Fitting a minibinder to a HEAT repeat domain-containing protein

How do you get a small protein to sit against a surface lined with arginines and histidines? Their side chains are polar and comfortable in water, so a binder has to repay whatever hydration it takes away. That is the problem at this site on a HEAT repeat domain-containing protein from Armatimonadota.

Target sequence: MKGTITGTGQQIVRNPTAASLMADIRSGDRALRHRAIVQSTLIGTPLIADLGRALGGDPAIVRAAQEALRRVVHHAARPLAASERRTACRELLKLTDPALPRAARVEALSLLGCVGNADVVPGLAGLLKDPDVAEEARMALARLPGSAARRALAATRTGFANEPAGRYPAASSRS

Starting 64-residue minibinder: MSRRLSLREKRELLAAKGREMRARGERPTPAAVVEAVGSEQVRRAWARGDLIPDDDWYRSDRAA

Co-folded model of the target and the binder:
């Protein structure tokens, strides 16, 4: 780790910590928020929980946290980073908790659709019955590869249009 | 030998491909857009972590 003073005498540039990055994300200083976004992948998946929890507040902070979160998650999904990707997915599933702001749940579901695999299907399928985020969970499952996601979506469709009359309310078919 | 692409040019290729795929009604993931571009320079930059997806190449959904 090292800090460097630039020729202008400006701030000492140091390797960030999770705490310093989150403080910069939450600051009133646009330049500090931008620097934290750019540096977020130096810390990576340990930031996901805090970035997700920051999505419920001040719009400037939300925008910065969302951008940092997207950078961290997509970086974790690069080739040859399977363990990092697995950690990111685990943390994203925690952000779907009903106690969290809807914005955090929705962003986590969007990202899970981009980087998830069969391991996240049970968690997403459980959200299909949550009216707050059911559509977002469906969209995430629709993007995932593999038969488990398809089966989970098919089970939801049979729960409305294909059920016997009188047991379930009729609903629009999917498509 | 292939012409060396700047990081900006790589991002522009990904953005253009992503828009093309979405115009066809697809909802590609970032990895799918990288594969569709078909450039080894882009693929290597992606693997190194030099490229971060943005709204132009992968996301089609509105914010909540």

All structures and outcomes here come from computation, with no experiment behind them. Each mutant is compared with the baseline, meaning the best design so far, and every mutation is in the binder.

Within the binder, R27L increases predicted affinity for the target. The original loop residue, Arg27, puts a positive charge beside target Arg143, whereas leucine rests against that arginine. Relief of repulsion is the likely explanation, although the pose also shifts and binder Tyr58 loses a backbone hydrogen bond to Arg143. R27L is carried forward.

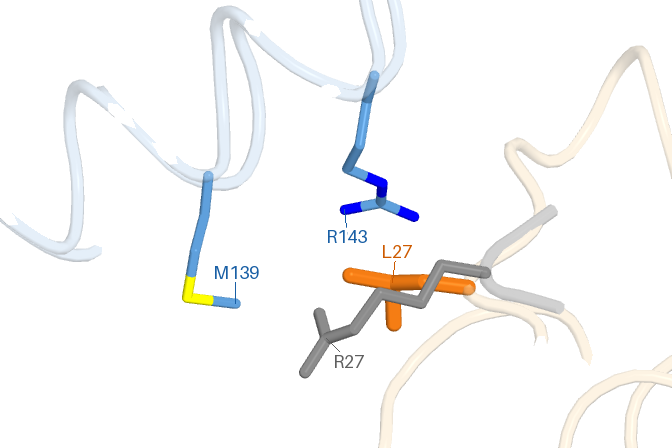
R27L beside target Met139 and Arg143, with the old side chain gray, the new one orange and target residues blue. Each close-up shows one of several predicted models, with close polar atoms joined by dashes; the text follows the consensus of the predictions, so the two can differ.

In the K10L and E26R mutant, the modelled interaction is strengthened. Neither position 10, in the first helix, nor position 26, in a loop, has a consistent target contact before or after, and binder Ala47 loses its contact with target Pro79. The contacts do not explain this gain. Both mutations join the baseline.

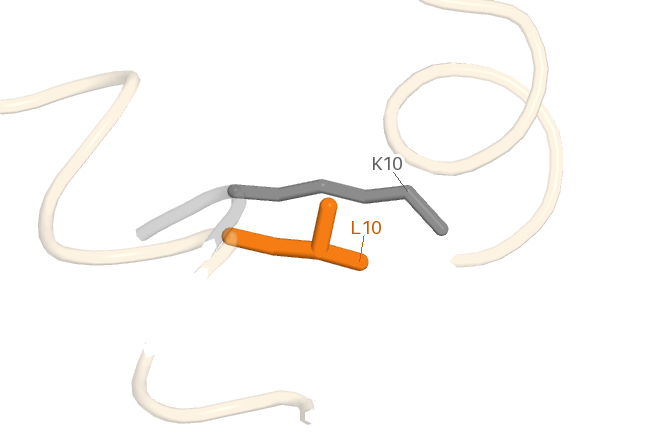
K10L, with no target residue near enough to draw.

Taken on its own, G25Y appears to strongly disfavor binding in the prediction. The loop glycine has no lasting contact, and tyrosine only grazes target Pro169. Glycine allows backbone angles that other residues find costly, so the loop may be giving up a useful shape for very little. The baseline stays.

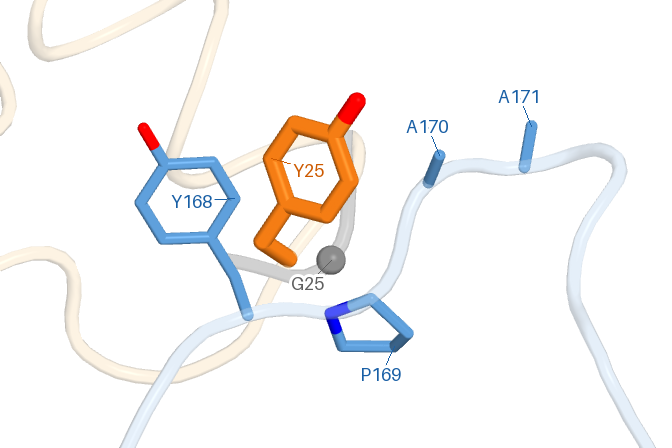
G25Y with target Tyr168, Pro169, Ala170 and Ala171.

Adding G49Q to the binder is expected to make binding weaker. Gly49, also in a loop, just brushes target His75, while glutamine lies against His75 and target Thr41 and hydrogen bonds to the threonine. Those extra contacts may not cover the cost of replacing a loop glycine and partly burying an amide. The mutation is dropped.

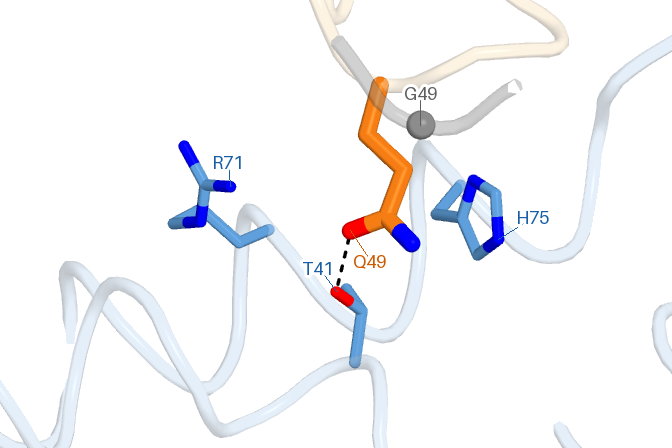
G49Q with target Thr41, Arg71 and His75.

For this binder, T29R with R48E helps predicted binding. Loop residue Thr29 contacts only target Cys114. Arginine there hydrogen bonds to the target backbone at Gly113, Cys114, Gly116 and Arg143, and lies along Cys114, Val115, Arg143 and Pro145. Position 48, in the third helix, gives up a faint contact with target His75, and binder Pro30 leaves target His74.

Arginine's long chain and spread of hydrogen bond donors suit a cluster of backbone carbonyls, which makes it a plausible source of the gain. However, Glu48 could also help by reducing positive charge near a basic surface, and this mutant cannot separate the two. Both enter the baseline.

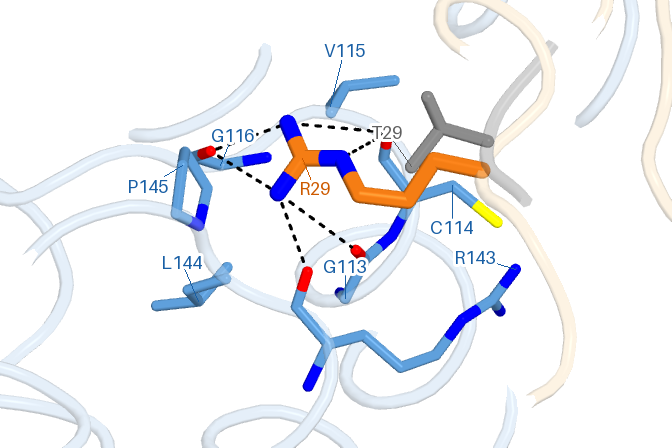
T29R with the target stretches Gly113 to Gly116 and Arg143 to Pro145.

Introduced into the baseline, L27H and D54R produce a loss in computed binding. His27 keeps leucine's contact with target Arg143. Arg54, like the loop aspartate it replaces, leans on target His74, and it adds a salt bridge to target Glu67 but comes close to target Arg70. That repulsion may offset the new pairing. Binder Pro30 also loses target Cys114. Neither mutation is kept.

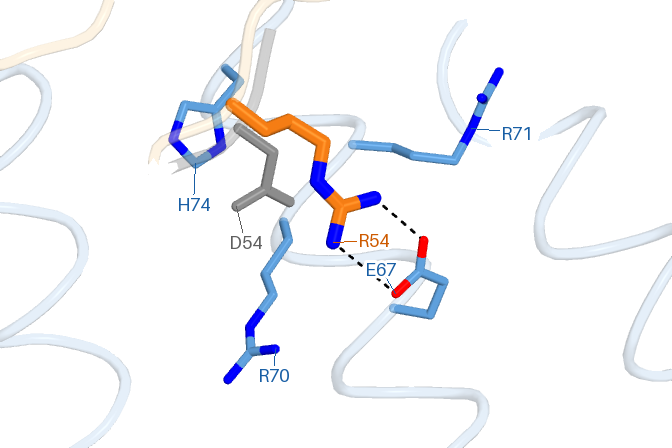
D54R with target Glu67, Arg70, Arg71 and His74.

Together, P30L and D54N sharply decrease predicted affinity. In the second helix, position 30 trades target Cys114 for His74, while Asn54 loses the aspartate's contact with that histidine. The binder shifts: its Ile52 leaves target His74 and His75, and its Asp55 switches salt bridges from target Arg143 to Arg70. New contacts from binder Gly49 and Tyr58 apparently do not compensate, and the pair is discarded.

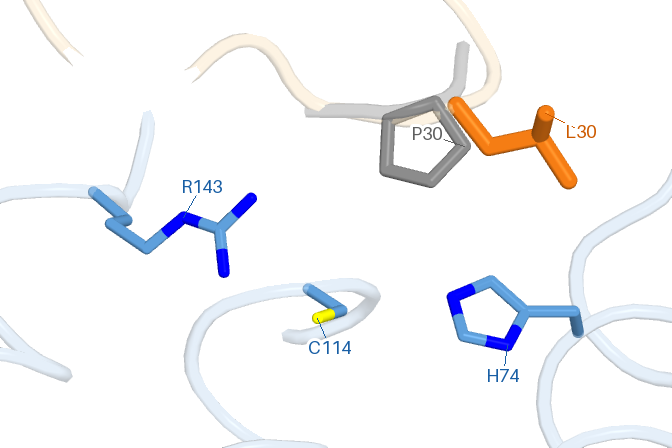
P30L with target His74, Cys114 and Arg143.

In the R29L and W46Q mutant, the computed interaction is greatly weakened. Leucine's side chain cannot donate Arg29's hydrogen bonds. Trp46, in the third helix, normally covers target Ala77, Arg78 and Pro79 and hydrogen bonds to the backbone of target His74, and glutamine lacks its broad ring. No reliable bound arrangement emerges, so the loss of both anchors is an inference from the baseline, which stays.

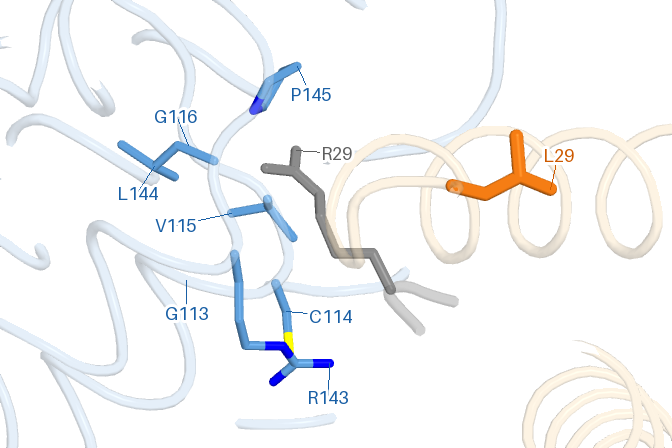
R29L laid onto the earlier design's pose, with target Gly113 to Gly116 and Arg143 to Pro145.

Taken as a pair, L27Q and D54H appear to disfavor modelled binding. Leu27's contact with target Arg143 and Asp54's with target His74 both fade to glancing ones. Looser packing at either loop position could account for the result, and neither mutation is retained.

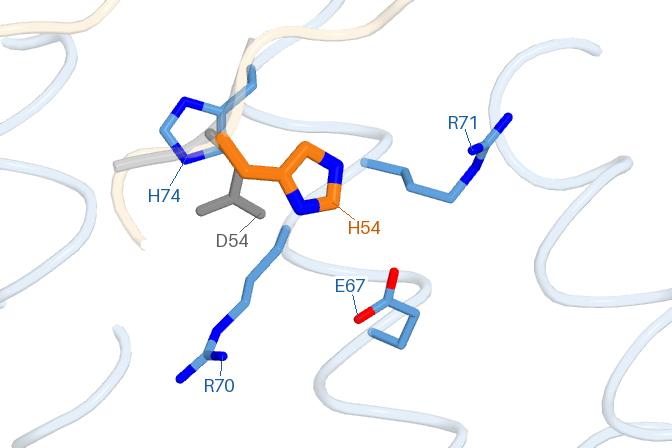
D54H with target Glu67, Arg70, Arg71 and His74.

Adding W46F and I52L is predicted to make binding weaker. Phenylalanine lacks the indole NH, and it rests on target His74 instead of Ala77, Arg78 and Pro79. In the loop, Ile52 spans target Arg71, His74 and His75, while leucine meets Glu67, Arg70 and Arg71. The shifted pose gains salt bridges to target Arg70 and Arg71, but binder Asp55 loses target Arg143 and binder Arg29 loses target Gly113. Even conservative swaps can rearrange an interface, and these are set aside.

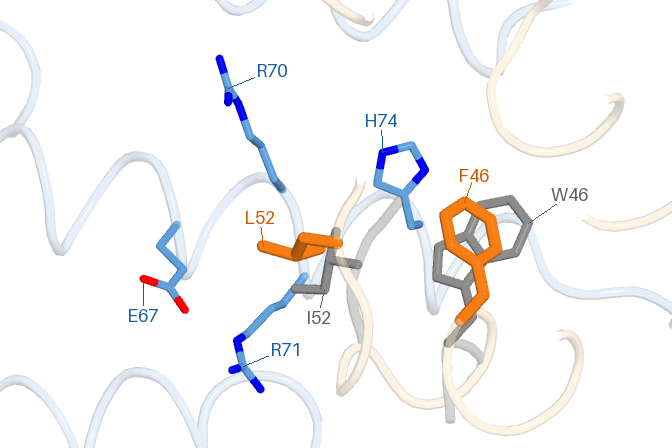
I52L and W46F with target Glu67, Arg70, Arg71 and His74, the old binder laid onto the new pose.

For this binder, P53R severely hinders predicted binding. Pro53 only skims target His74, and the mutant cannot be placed on the target with confidence. Proline may matter for holding the loop's shape, and arginine would also bring positive charge toward a basic helix. The proline stays.

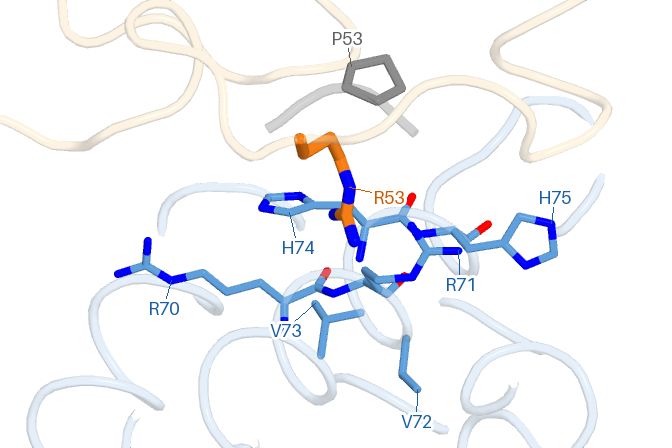
P53R laid onto the earlier design's pose, with target Arg70 through His75.

Introduced into the baseline, D55S produces a loss in predicted binding. Asp55, in the fourth helix, sits against target Cys114 and forms a salt bridge with target Arg143. Neutral serine manages only light contact with target His74 and Cys114. Because this mutation comes alone, it is fairly direct evidence that the aspartate's contacts are useful, and Asp55 remains.

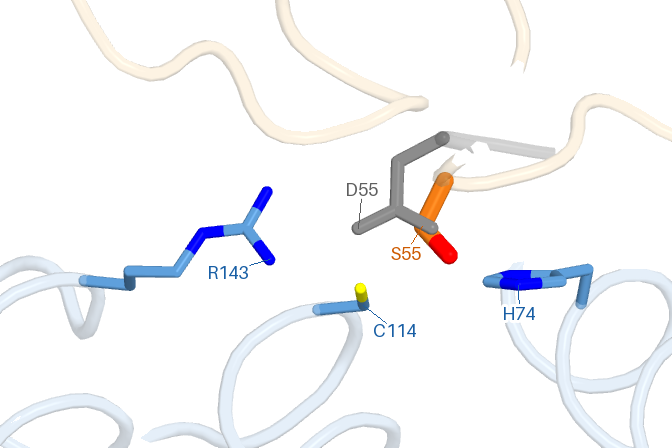
D55S with target His74, Cys114 and Arg143.

Within the binder, R29K with A47L greatly decreases computed affinity. Lysine keeps the charge, but of arginine's network it retains only the contact with target Cys114 and the bond to the Gly116 backbone. Leu47, in the third helix, settles against target Arg78 and Pro79, where alanine merely grazes His75 and Arg78, and binder Pro30 regains target His74. This suggests that arginine's geometry matters, though leucine may share the blame. Both are dropped.

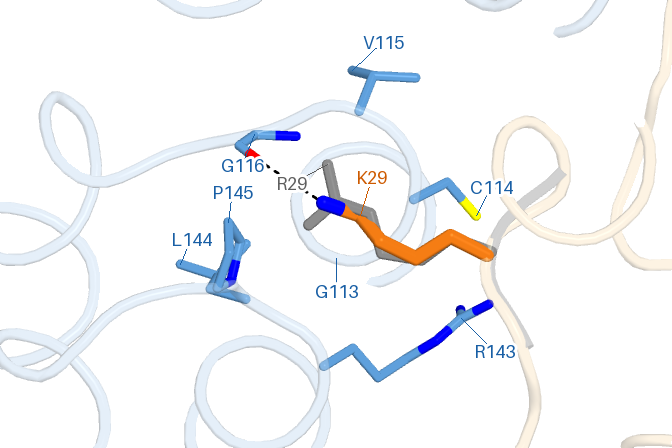
R29K with target Gly113 to Gly116 and Arg143 to Pro145.

In the G49H and D56V mutant, the predicted interaction is much weaker. His49 loses glycine's faint contact with target His75, and Val56, in the fourth helix, gives up a salt bridge to target Arg70. The pose moves, and despite some new contacts, binder Arg29 loses its bond to target Cys114, binder Ile52 leaves target His75, and binder Asp55 parts from target Arg143. Either mutation could be responsible, and the baseline holds.

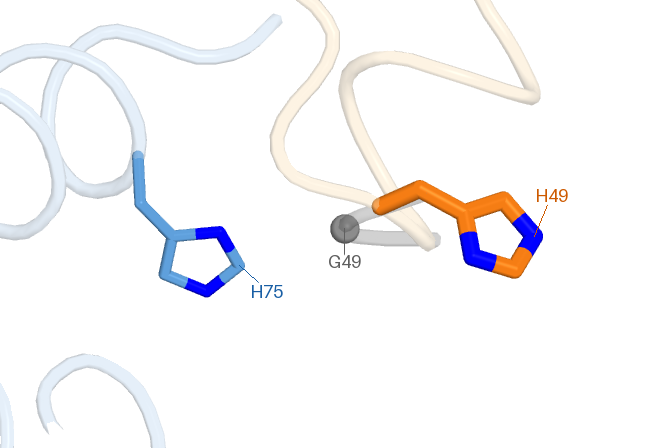
G49H with target His75.

Taken together, A47S and P53K appear to strongly disfavor computed binding. Ser47 turns alanine's light contacts into a backbone hydrogen bond to target His75 and firmer contact with Arg78. Lys53 just reaches target Glu67 instead of His74. As the pose changes, binder Trp46 slides off target Ala77 and Pro79 onto His74, losing its backbone hydrogen bond. This again suggests a structural role for proline, and the pair is rejected.

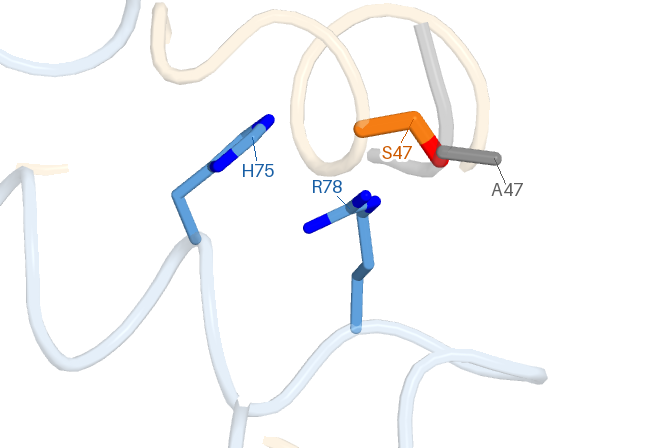
A47S with target His75 and Arg78.

Adding P53S and R59K is expected to make binding far weaker. Ser53 loses proline's light touch on target His74, and Lys59, in the fourth helix, loses arginine's hydrogen bond to target Ser110. Binder Trp57 and Tyr58 find new contacts, but Ile52 loses target His75 and Asp55 loses target Arg143. Since serine is neutral, added charge cannot be the common explanation for the Pro53 mutants, whereas altered loop shape could be. The baseline is unchanged.

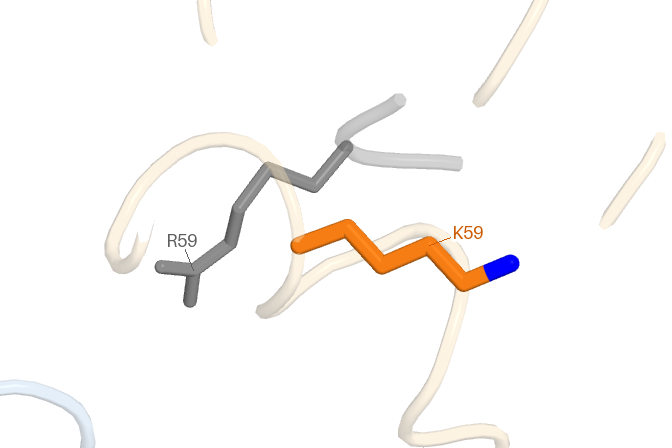
R59K, with the old binder laid onto the new pose and no target residue near enough to draw.

For this binder, I52M greatly hinders modelled binding. Methionine keeps target Arg71 but loses His74 and His75. The binder repositions, with its Trp46 and Pro53 now against His74 and its Asp55 separated from target Arg143. Both side chains are hydrophobic, so isoleucine's compact, branched shape is probably what fits here. Ile52 is kept.

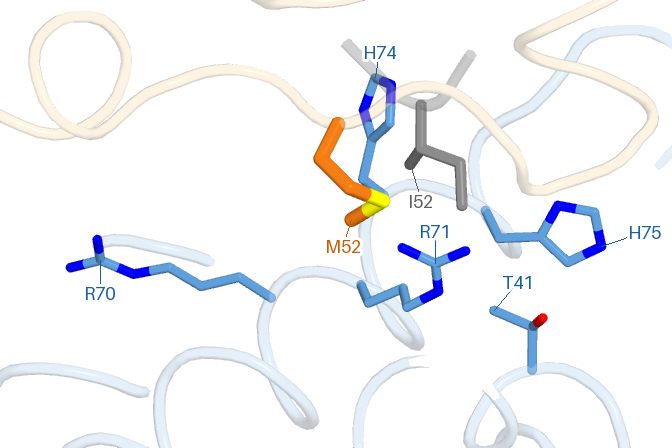
I52M with target Thr41, Arg70, Arg71, His74 and His75.

Introduced into the baseline, I52P and R59L produce a large loss in predicted binding. Proline likewise holds only target Arg71, and Leu59 touches target Ser110 without arginine's hydrogen bond. Binder Trp46 gains contacts with target His74, but Arg29 stops lying against target Arg143, and Asp55 switches from that arginine to target Arg70. The result fits the other Ile52 replacements, though Leu59 may contribute. Neither is adopted.

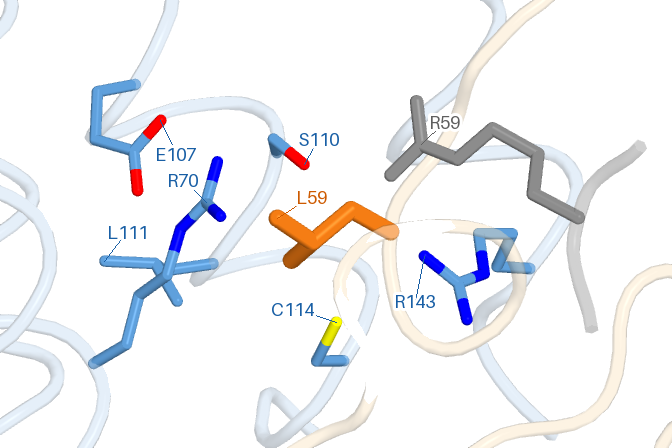
R59L with target Arg70, Glu107, Ser110, Leu111, Cys114 and Arg143, the old binder laid onto the new pose.

The best design overall carries K10L, E26R, R27L, T29R and R48E. It is predicted to bind far better than the start, and its interface is modelled with confidence.

Final sequence: MSRRLSLRELRELLAAKGREMRARGRLPRPAAVVEAVGSEQVRRAWAEGDLIPDDDWYRSDRAA

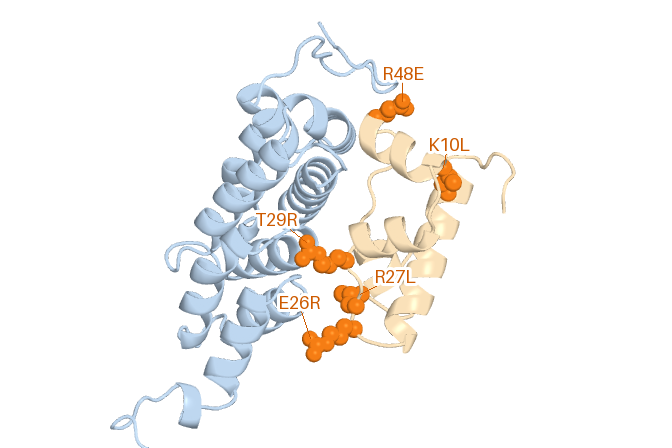
The final complex, with the target pale blue, the binder pale orange and side chains that differ from the start as orange spheres.

For this target, the predictions favor arginine at binder position 29, reaching the target backbone around Gly113 to Gly116 and Arg143. Next to target Arg143 they prefer leucine at position 27 and aspartate at 55. Along the target stretch from Arg71 to Pro79, they favor tryptophan at 46, offering both a broad ring and a hydrogen bond donor, and isoleucine at 52, the only residue tried there that contacts both histidines.

Supporting contacts run from binder Pro30, Asp54, Asp56 and Arg59 to target Cys114, His74, Arg70 and Ser110, respectively, though these positions are only tested in paired mutations. The predictions also favor leaving binder Gly25, Gly49 and Pro53 alone, probably for loop shape. They argue against positive charge facing a target arginine without good acceptors to receive it, against similar-looking substitutes at the anchors, and against new contacts that come at the expense of the salt bridge between binder Asp55 and target Arg143.